# Reshaping a minibinder against dihydroneopterin aldolase

The starting design is an 89-residue helical minibinder that rests its third and fourth helices on a largely helical face of dihydroneopterin aldolase from Verrucomicrobiales.

Target sequence: MKADEIEIRRLEVETHIGVPDEERAVAQRLWVSVWMRPGQGFRGLQDKVENTVDYYGVSLGIVALAVARPRNLIETLATDVAEFLLSTYPLESVDVKVEKKILPNADFVAVKISRCGGRYSAR

Starting binder: QEEEKEKEKRKLFLKFKREFEKYQGKDGDEKEIEEILKLMEELDKEDLKLIILIFDFFVDKGEDFDEVAWMLKGAKIEIEKYKKKIRFR

A model of the two together, with the target as the first chain:
């Protein structure tokens, strides 16, 4: 059975990223998607935003993480996003996808990661 | 009410201001830091809470304060964009 989740698709961010210094010096547009699975799903919310994951706050957090520092790898950005969300919200798990337009004959290169919450065991 | 909410926001901002200024570098640009603090002071309580969570996350990861200062400015701009576009907020 698939857990309840909140999805944000292709949130546009600006960031300084890339291994070559020249690439990283110029802001690039990337797209970040997240799938967040709260530990209690959508049970017991009492129609109150403080009892669920505030996706407005999540979107602002992702934008801030993207602009906060230069990075070499999109894997690092994806990891920062996942770790921030798990440390900030009561999530059982999260998936993060980061899309970068870099190859001349492809629409995007993307990385996708999955992370579990505080009881996470390495597998 | 509004005055109690504003008092709580002021207290939260002053606490953040002390922490932010404590972590600025020796060679930090004081004009830029003052500008960022003024921008953060303009946020309402809920948006300021979010900014503080992000700040704490980067401090815990050992990020450079100058990078975090730029992030806070970017977050303010994005909040303003969303408030203009999003009817639910």
């Amino acid at each position: 059975m698939k857990a309840d989740e909140i999805e944000i698709r292709r949130l546009e961010v600006e960031t300084h990223i890339g291994v070559p210094d020249e690439e990283r010096a110029v802001a690039q547009r990337l797209w970040v998607s997240v799938w967040m699975r709260p530990g209690q799903g959508f049970r017991g919310l009492q129609d109150k935003v403080e009892n669920t994951v505030d996706y407005y706050g999540v979107s602002l957090g992702i934008v801030a993480l993207a602009v906060a520092r230069p990075r070499n790898l999109i894997e690092t950005l994806a990891t920062d996003v996942a770790e921030f969300l798990l440390s900030t919200y009561p999530l059982e798990s999260v998936d993060v996808k980061v899309e970068k337009k870099i190859l001349p004959n492809a629409d995007f290169v993307a990385v996708k990661i999955s992370r579990c919450g505080g009881r996470y065991s390495a597998r | 009410q509004e005055e109690e909410k504003e008092k709580e926001k002021r207290k939260l901002f002053l606490k953040f201001k002390r922490e932010f200024e404590k972590y600025q570098g020796k060679d930090g640009d004081e004009k830029e830091i003052e500008e960022i603090l003024k921008l953060m002071e303009e946020l309402d309580k809920e948006d300021l809470k979010l900014i503080i969570l992000i700040f704490d996350f980067f401090v815990d990861k050992g990020e450079d304060f100058d990078e975090v200062a730029w992030m806070l400015k970017g977050a303010k701009i994005e909040i303003e964009k969303y408030k203009k576009k999003i009817r639910f907020r």

On binder helix 3, Leu50, Leu53, Ile54, Phe57 and Phe58 cover a mostly nonpolar patch that includes target Leu60, Leu65, Ala68, Phe84 and Thr88. Binder Lys61 forms salt bridges with target Asp80 and Glu83, and binder Glu63 with target Arg69. From helix 4, Ile79 and Tyr82 meet target Leu60, while Ile86 reaches target Tyr56.

All structures and outcomes here are predictions from a model, and none has been verified by measurement. Each step applies one or more swaps to the current lead, the best binder so far.

## Step 1: Leu50→Ala/Phe57→Lys/Glu78→Asp/Lys83→Tyr

Binder Leu50 rests on target Leu60, and binder Phe57 lies against target Leu65, Asp80, Glu83 and Phe84. Glu78 and Lys83 only graze the target. The variant scores below the starting design, and the model cannot place it reliably. Putting a charge in the aromatic ring's place is a plausible cause, though the swaps cannot be separated.

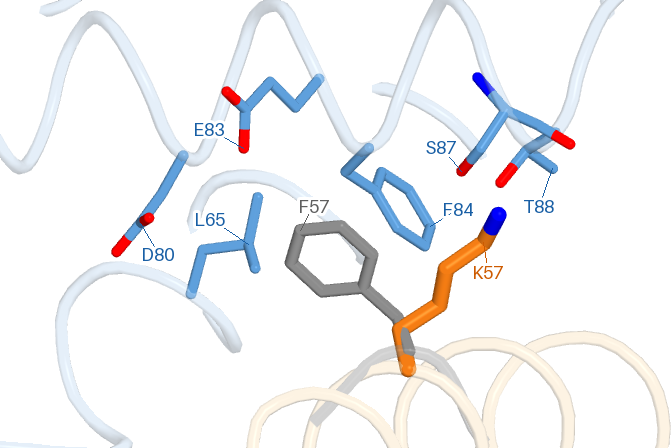
Phe57→Lys, overlaid on the earlier pose near target Leu65, Asp80, Glu83 and Phe84, with the old side chain gray, the new one orange and target residues blue. Each close-up shows one of several predicted models, with close polar atoms joined by dashes; a bond that most other predictions lack is treated as absent in the text.

## Step 2: Asp47→Tyr/Met71→Ile

On helix 3, Asp47 has no stable target contact; on helix 4, Met71 touches target Ala68. Predicted binding is essentially unchanged, so the starting design stays. The new tyrosine hydrogen-bonds to target Tyr56 and meets target Leu60, while the isoleucine keeps methionine's contact. Extra contacts do not necessarily make a better design.

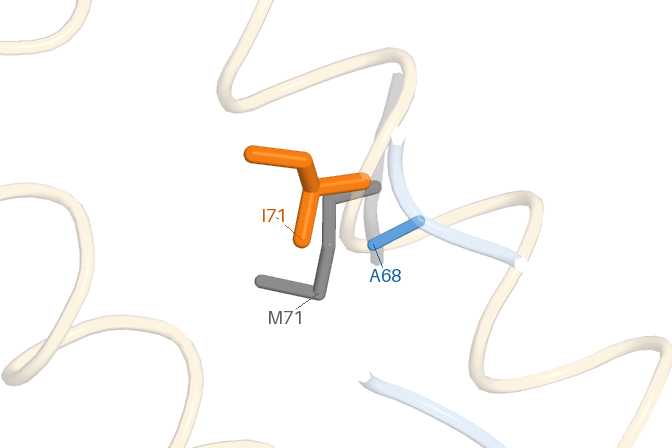
Met71→Ile beside target Ala68.

## Step 3: Phe57→Met/Glu63→Asn

These swaps replace the ring lying between target Leu65 and Phe84, and the loop glutamate paired with target Arg69. The variant underperforms in silico. No dependable binding geometry emerges, perhaps because flexible methionine lacks the ring's broad face, although the loop swap may also contribute.

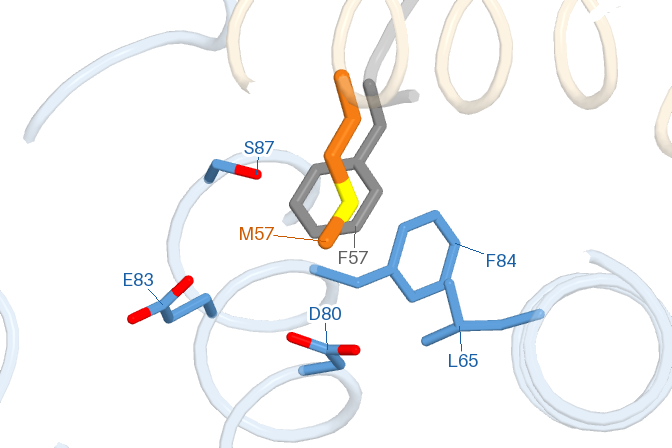
Phe57→Met among target Leu65, Asp80, Glu83, Phe84 and Ser87.

## Step 4: Ile52→Val/Ala75→Val

Binder Ile52 makes no lasting contact, and Ala75, on helix 4, just brushes target Ala64. The modelled interface improves, and both swaps enter the current lead. Val75 now presses against target Ala64 and Ala68, while Val52 stays out of contact. The small target alanines probably leave room that valine fills, though that swap is not tested alone.

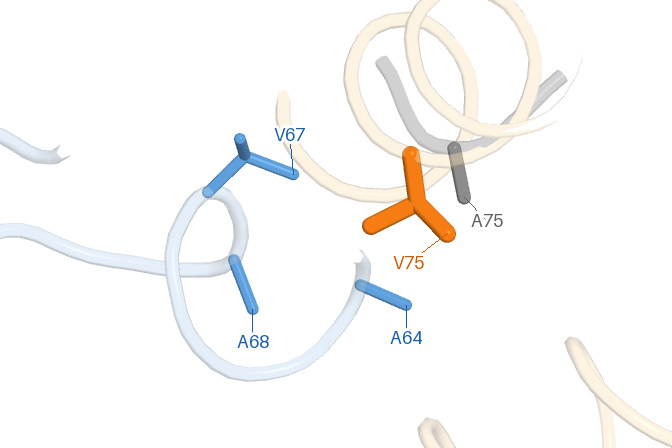
Ala75→Val facing target Ala64, Val67 and Ala68.

## Step 5: Leu50→Gln/Phe65→Gln/Val75→Leu/Glu78→Ile

In the current lead, Leu50 touches target Leu60 and Gly61, Val75 covers target Ala64 and Ala68, and Glu78 meets target Val67. Binder Phe65 has no steady partner on the target. This combination is predicted to diminish binding, and its placement is uncertain. Leucine may crowd the alanines, or losing phenylalanine may unsettle the binder's own fold.

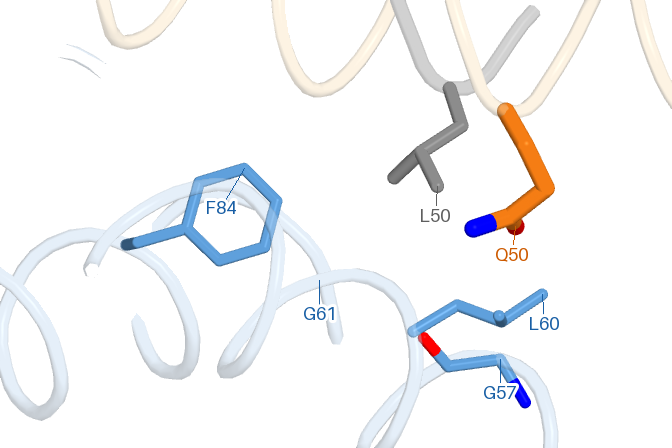
Leu50→Gln, overlaid on the earlier pose near target Gly57, Leu60, Gly61 and Phe84.

## Step 6: Glu63→Tyr

Glu63, in the loop between binder helices 3 and 4, lies along target Arg69 and forms a salt bridge with it. The variant is predicted to bind far more tightly and becomes the current lead.

Tyr63 gives up the salt bridge but stays against the arginine, whose flat, charged end suits an aromatic ring. The whole binder also shifts: its Leu50 trades target Gly61 for Tyr56 and Gly57, its Leu53 moves from target Phe84 to Thr88, and its Ile54 leaves target Ala64. The benefit may come from both the ring and this reseating.

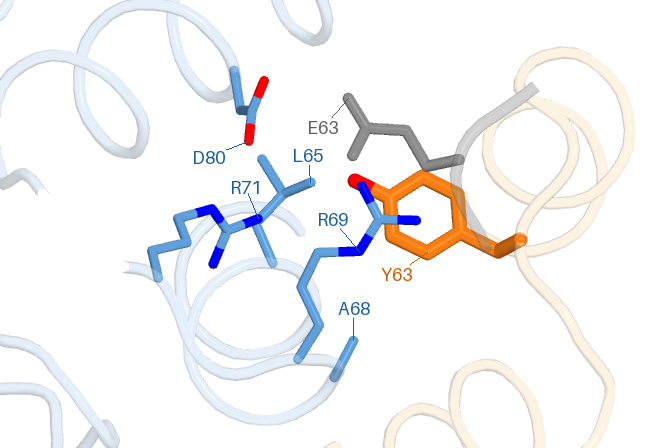
Glu63→Tyr near target Ala68, Arg69 and Arg71.

## Step 7: Trp70→Tyr/Glu78→Ser

On helix 4, Trp70 skims target Val67 and Ala68, while Glu78 now lies across target Leu60 and Val63. The pair scores far below the current lead. Tyr70 does contact target Val67, but Ser78 hardly reaches the glutamate's partners, and binder Glu67 loses target Ala68. Shortening residue 78 may be costly, though the smaller ring could matter too.

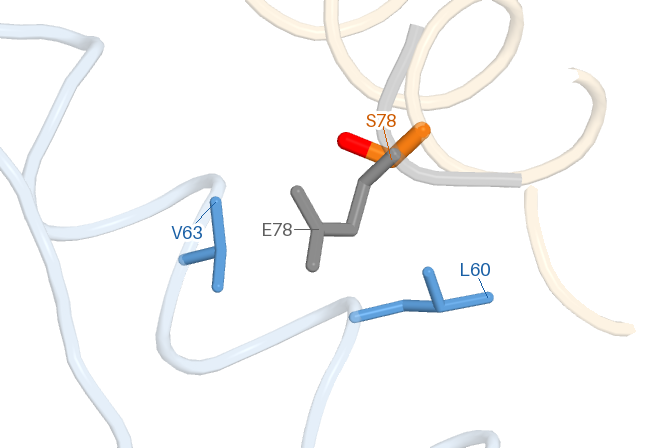
Glu78→Ser opposite target Leu60 and Val63.

## Step 8: Ile54→Val

Binder Ile54 sits centrally, against target Leu60, Gly61 and Phe84. With this swap the modelled interface deteriorates sharply. Valine keeps target Phe84 and gains Ala64 but loses Leu60 and Gly61, and neighboring contacts rearrange. The side chain is only one carbon smaller, which suggests that this site needs a close match in shape.

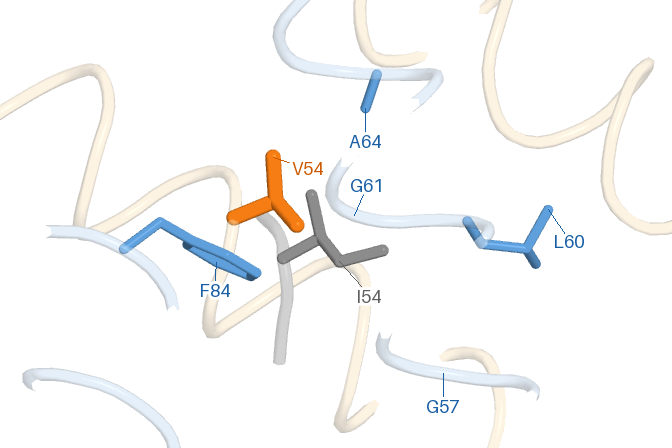
Ile54→Val among target Leu60, Gly61, Ala64 and Phe84.

## Step 9: Leu53→Lys/Phe88→Ser

Binder Leu53 touches target Thr88 and Tyr89, whereas binder Phe88 has no consistent contact. The variant scores level with the current lead and is not kept. Lysine retains target Thr88, probably through its hydrocarbon stem, but loses Tyr89. Elsewhere, binder Asp47 hydrogen-bonds to target Tyr56, and binder Trp70 to the backbone of target Val67.

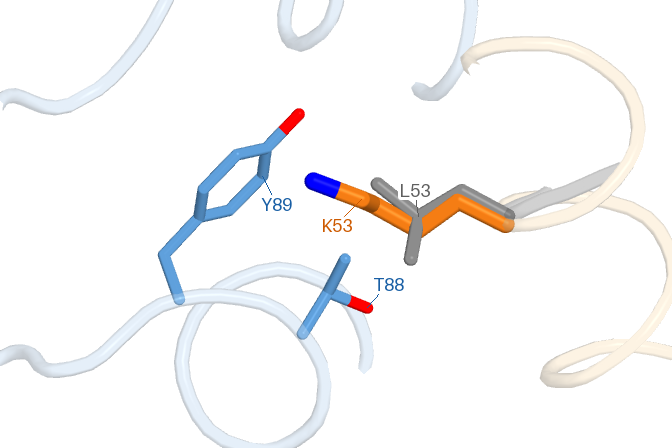
Leu53→Lys next to target Thr88 and Tyr89.

## Step 10: Leu53→Lys

Here the leucine beside target Thr88 and Tyr89 is replaced alone. Predicted binding again holds steady, and the current lead keeps leucine. The same contact changes appear, so the serine in step 9 seems to matter little. Position 53 behaves like a rim site, where a charged tip can reach water.

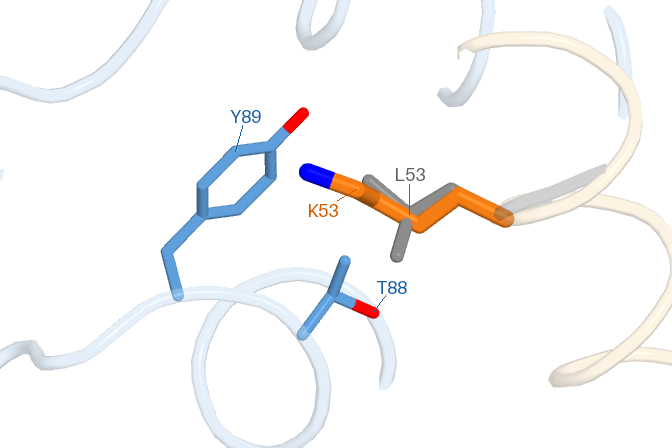
Leu53→Lys alone, with target Thr88 and Tyr89.

## Step 11: Leu50→Phe/Ile54→Leu/Glu67→Ala/Tyr82→Trp

Binder Leu50 and Tyr82 both touch target Tyr56, binder Ile54 spans target Leu60, Gly61 and Phe84, and binder Glu67 pairs with target Arg69. The variant underperforms heavily in silico. Trp82 adds target Ser59, but Phe50 loses target Tyr56, Leu54 retains only target Phe84, and the salt bridge disappears. The losses at position 54 echo step 8, though any of these swaps could contribute.

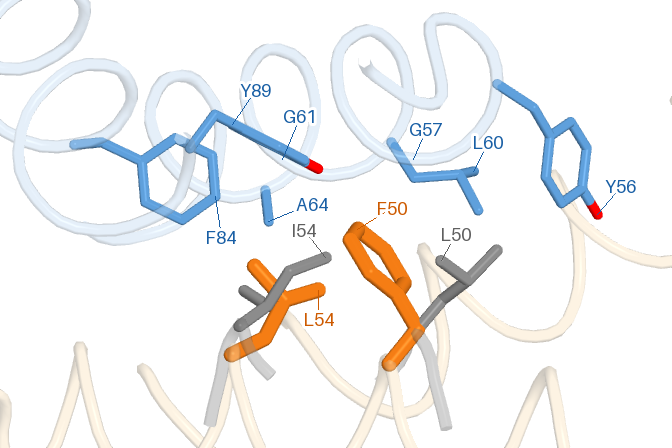
Leu50→Phe/Ile54→Leu near target Tyr56, Gly57, Leu60, Gly61 and Phe84.

## Step 12: Glu78→Leu

Binder Glu78 rests on two nonpolar target residues, Leu60 and Val63. With leucine there, the design is predicted to bind much more weakly. Leucine touches the same partners, and the scattered changes elsewhere offer no clear explanation. Glutamate may suit a partly exposed site, with its stem on the target and its charge in solvent.

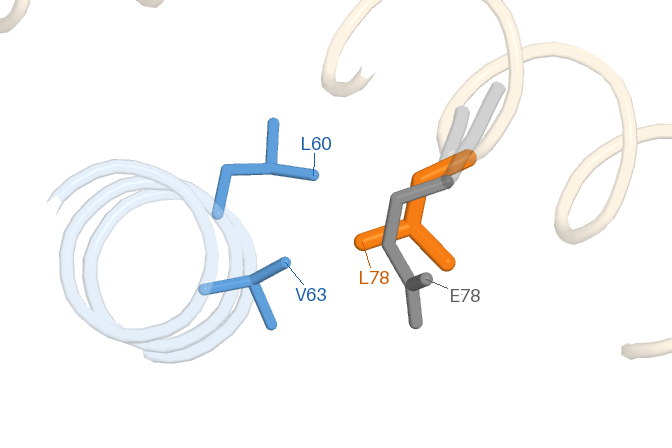
Glu78→Leu against target Leu60 and Val63.

## Step 13: Leu50→Met/Leu53→Ala/Ile54→Arg/Phe58→Asn

These helix 3 residues form a nonpolar stripe over target Tyr56, Leu60, Leu65, Phe84 and Thr88. The variant scores far below the current lead, and the model finds no convincing way to seat it. Stripping nonpolar surface while pushing arginine into a snug site probably disrupts the core of the interface.

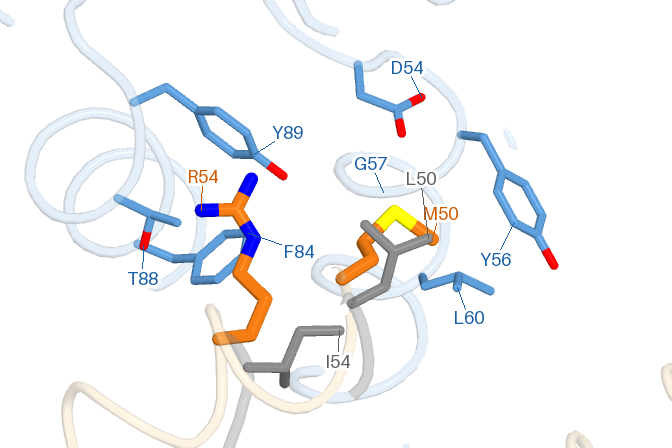
Leu50→Met/Ile54→Arg, overlaid on the earlier pose near target Tyr56, Gly57, Leu60 and Phe84.

## Step 14: Ile54→Thr/Tyr63→Arg/Glu78→Ala/Ile79→Ala

Binder Ile54, Glu78 and Ile79 surround target Leu60, and binder Tyr63 lies on target Arg69. Together the swaps are predicted to diminish binding greatly. With no trustworthy pose, the cause is uncertain, but uncovering the leucine and setting arginine against arginine are both likely penalties.

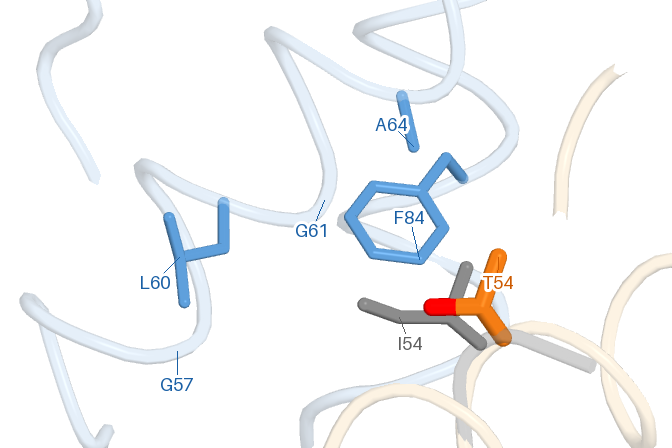
Ile54→Thr near target Leu60, Gly61 and Phe84.

## Step 15: Asp27→Lys

Asp27 sits in a binder loop away from the interface. Reversing its charge makes the design underperform in silico. Lysine makes no stable target contact either, while binder Asp47 gains a hydrogen bond to target Tyr56 and binder Leu53 loses target Tyr89. Both changes also occur without penalty in step 10, so the contacts do not explain this result.

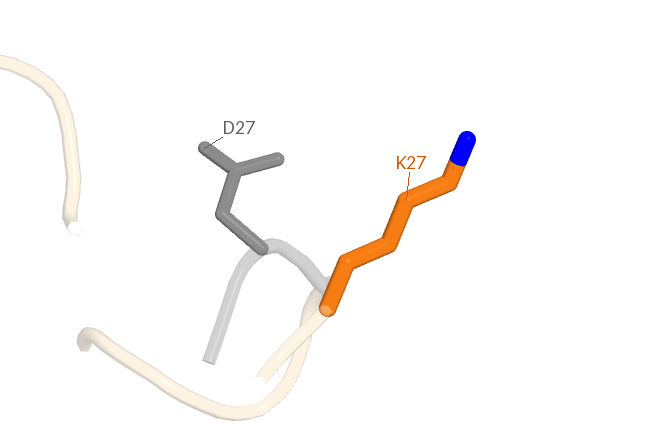
Asp27→Lys, with no target residue near enough to draw.

## Step 16: Gln1→Asn/Glu2→Lys/Glu46→His/Ile77→Lys

None of these binder residues steadily touches the target. Gln1 and Glu2 lie at the amino terminus, Glu46 on helix 3 and Ile77 on helix 4. The set is predicted to boost binding, and all four swaps join the current lead.

Only His46 makes direct contact, hydrogen-bonding to target Asp54 and leaning on target Tyr56, which also gains a hydrogen bond from binder Asp47. Replacing a negative charge near an aspartate with a hydrogen-bonding ring is a plausible reason, but the other swaps may share the credit.

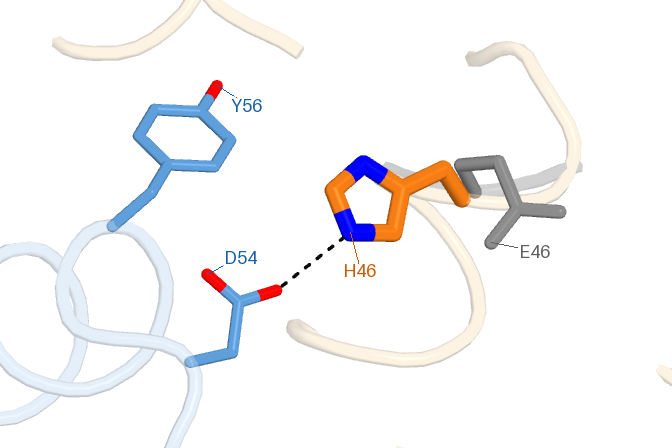
Glu46→His beside target Asp54 and Tyr56.

## Step 17: Leu50→Asn/Gly74→Ala

Binder Leu50 covers target Tyr56, Gly57 and Leu60, while Gly74, on helix 4, has no regular contact. The variant scores above the current lead and replaces it.

Asn50 hydrogen-bonds to target Asp54 and stays against target Gly57. Binder Ala74 and Trp70 settle on target Val67, binder Phe57 regains target Leu65, and binder Tyr63 hydrogen-bonds to target Arg71. Asparagine may suit this polar edge, and alanine may both fill space and steady its helix, though their contributions are not separated.

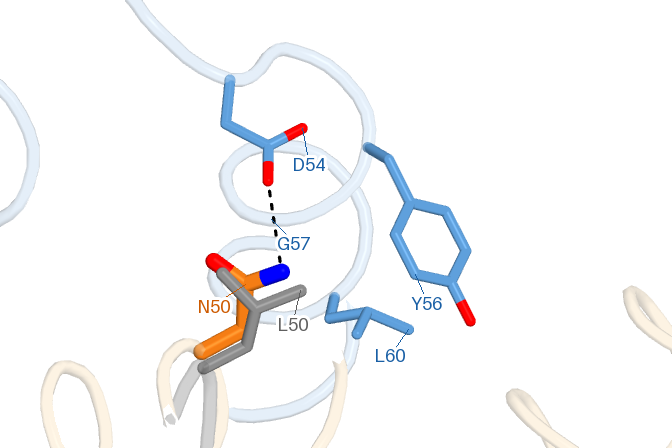
Leu50→Asn near target Asp54, Tyr56, Gly57 and Leu60.

## The resulting design

The step 17 design is the best overall and scores far above the start. It carries Gln1→Asn/Glu2→Lys/Glu46→His/Leu50→Asn/Ile52→Val/Glu63→Tyr/Gly74→Ala/Ala75→Val/Ile77→Lys, and its interface is predicted with confidence.

Final binder: NKEEKEKEKRKLFLKFKREFEKYQGKDGDEKEIEEILKLMEELDKHDLKNIVLIFDFFVDKGYDFDEVAWMLKAVKKEIEKYKKKIRFR

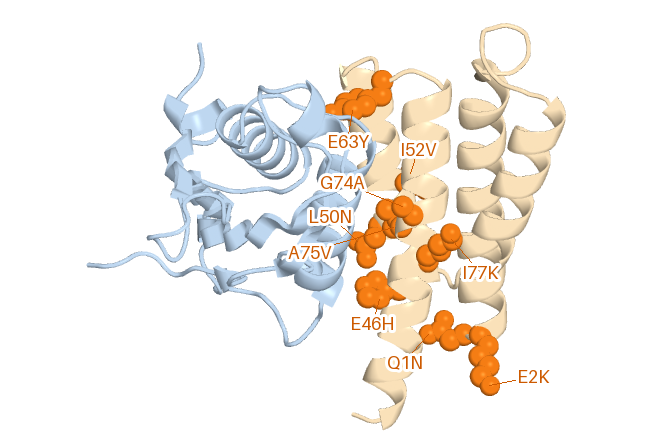
The final complex, with the target pale blue, the binder pale orange and side chains that differ from the start as orange spheres.

## What this target wants from a binder

The predictions favor a closely fitted nonpolar center. That means isoleucine at binder position 54 against target Leu60, Gly61 and Phe84, with phenylalanines at 57 and 58 around target Leu65. On helix 4, they favor compact side chains: alanine at 74 against target Val67, and valine at 75 against target Leu60 and Ala64. Binder Glu78, Ile79 and Tyr82 complete the cover over target Leu60.

At the edges, the model prefers aromatic and polar groups. Tyrosine at binder position 63, beside target Arg69 and Arg71, gives the clearest gain from a single swap. Binder Lys61 and Glu67 supply salt bridges to target Glu83 and Arg69. At the other end, binder His46, Asp47 and Asn50 offer hydrogen bonds to target Asp54 and Tyr56, while position 53 accepts leucine or lysine.

The predictions argue most directly against valine at binder position 54, leucine at 78 and lysine at the distant position 27. Combinations that replace binder Phe57 or Phe58, or put polar residues at 54, also fare poorly. A nonpolar neighbor on the target does not always call for a more hydrophobic side chain on the binder.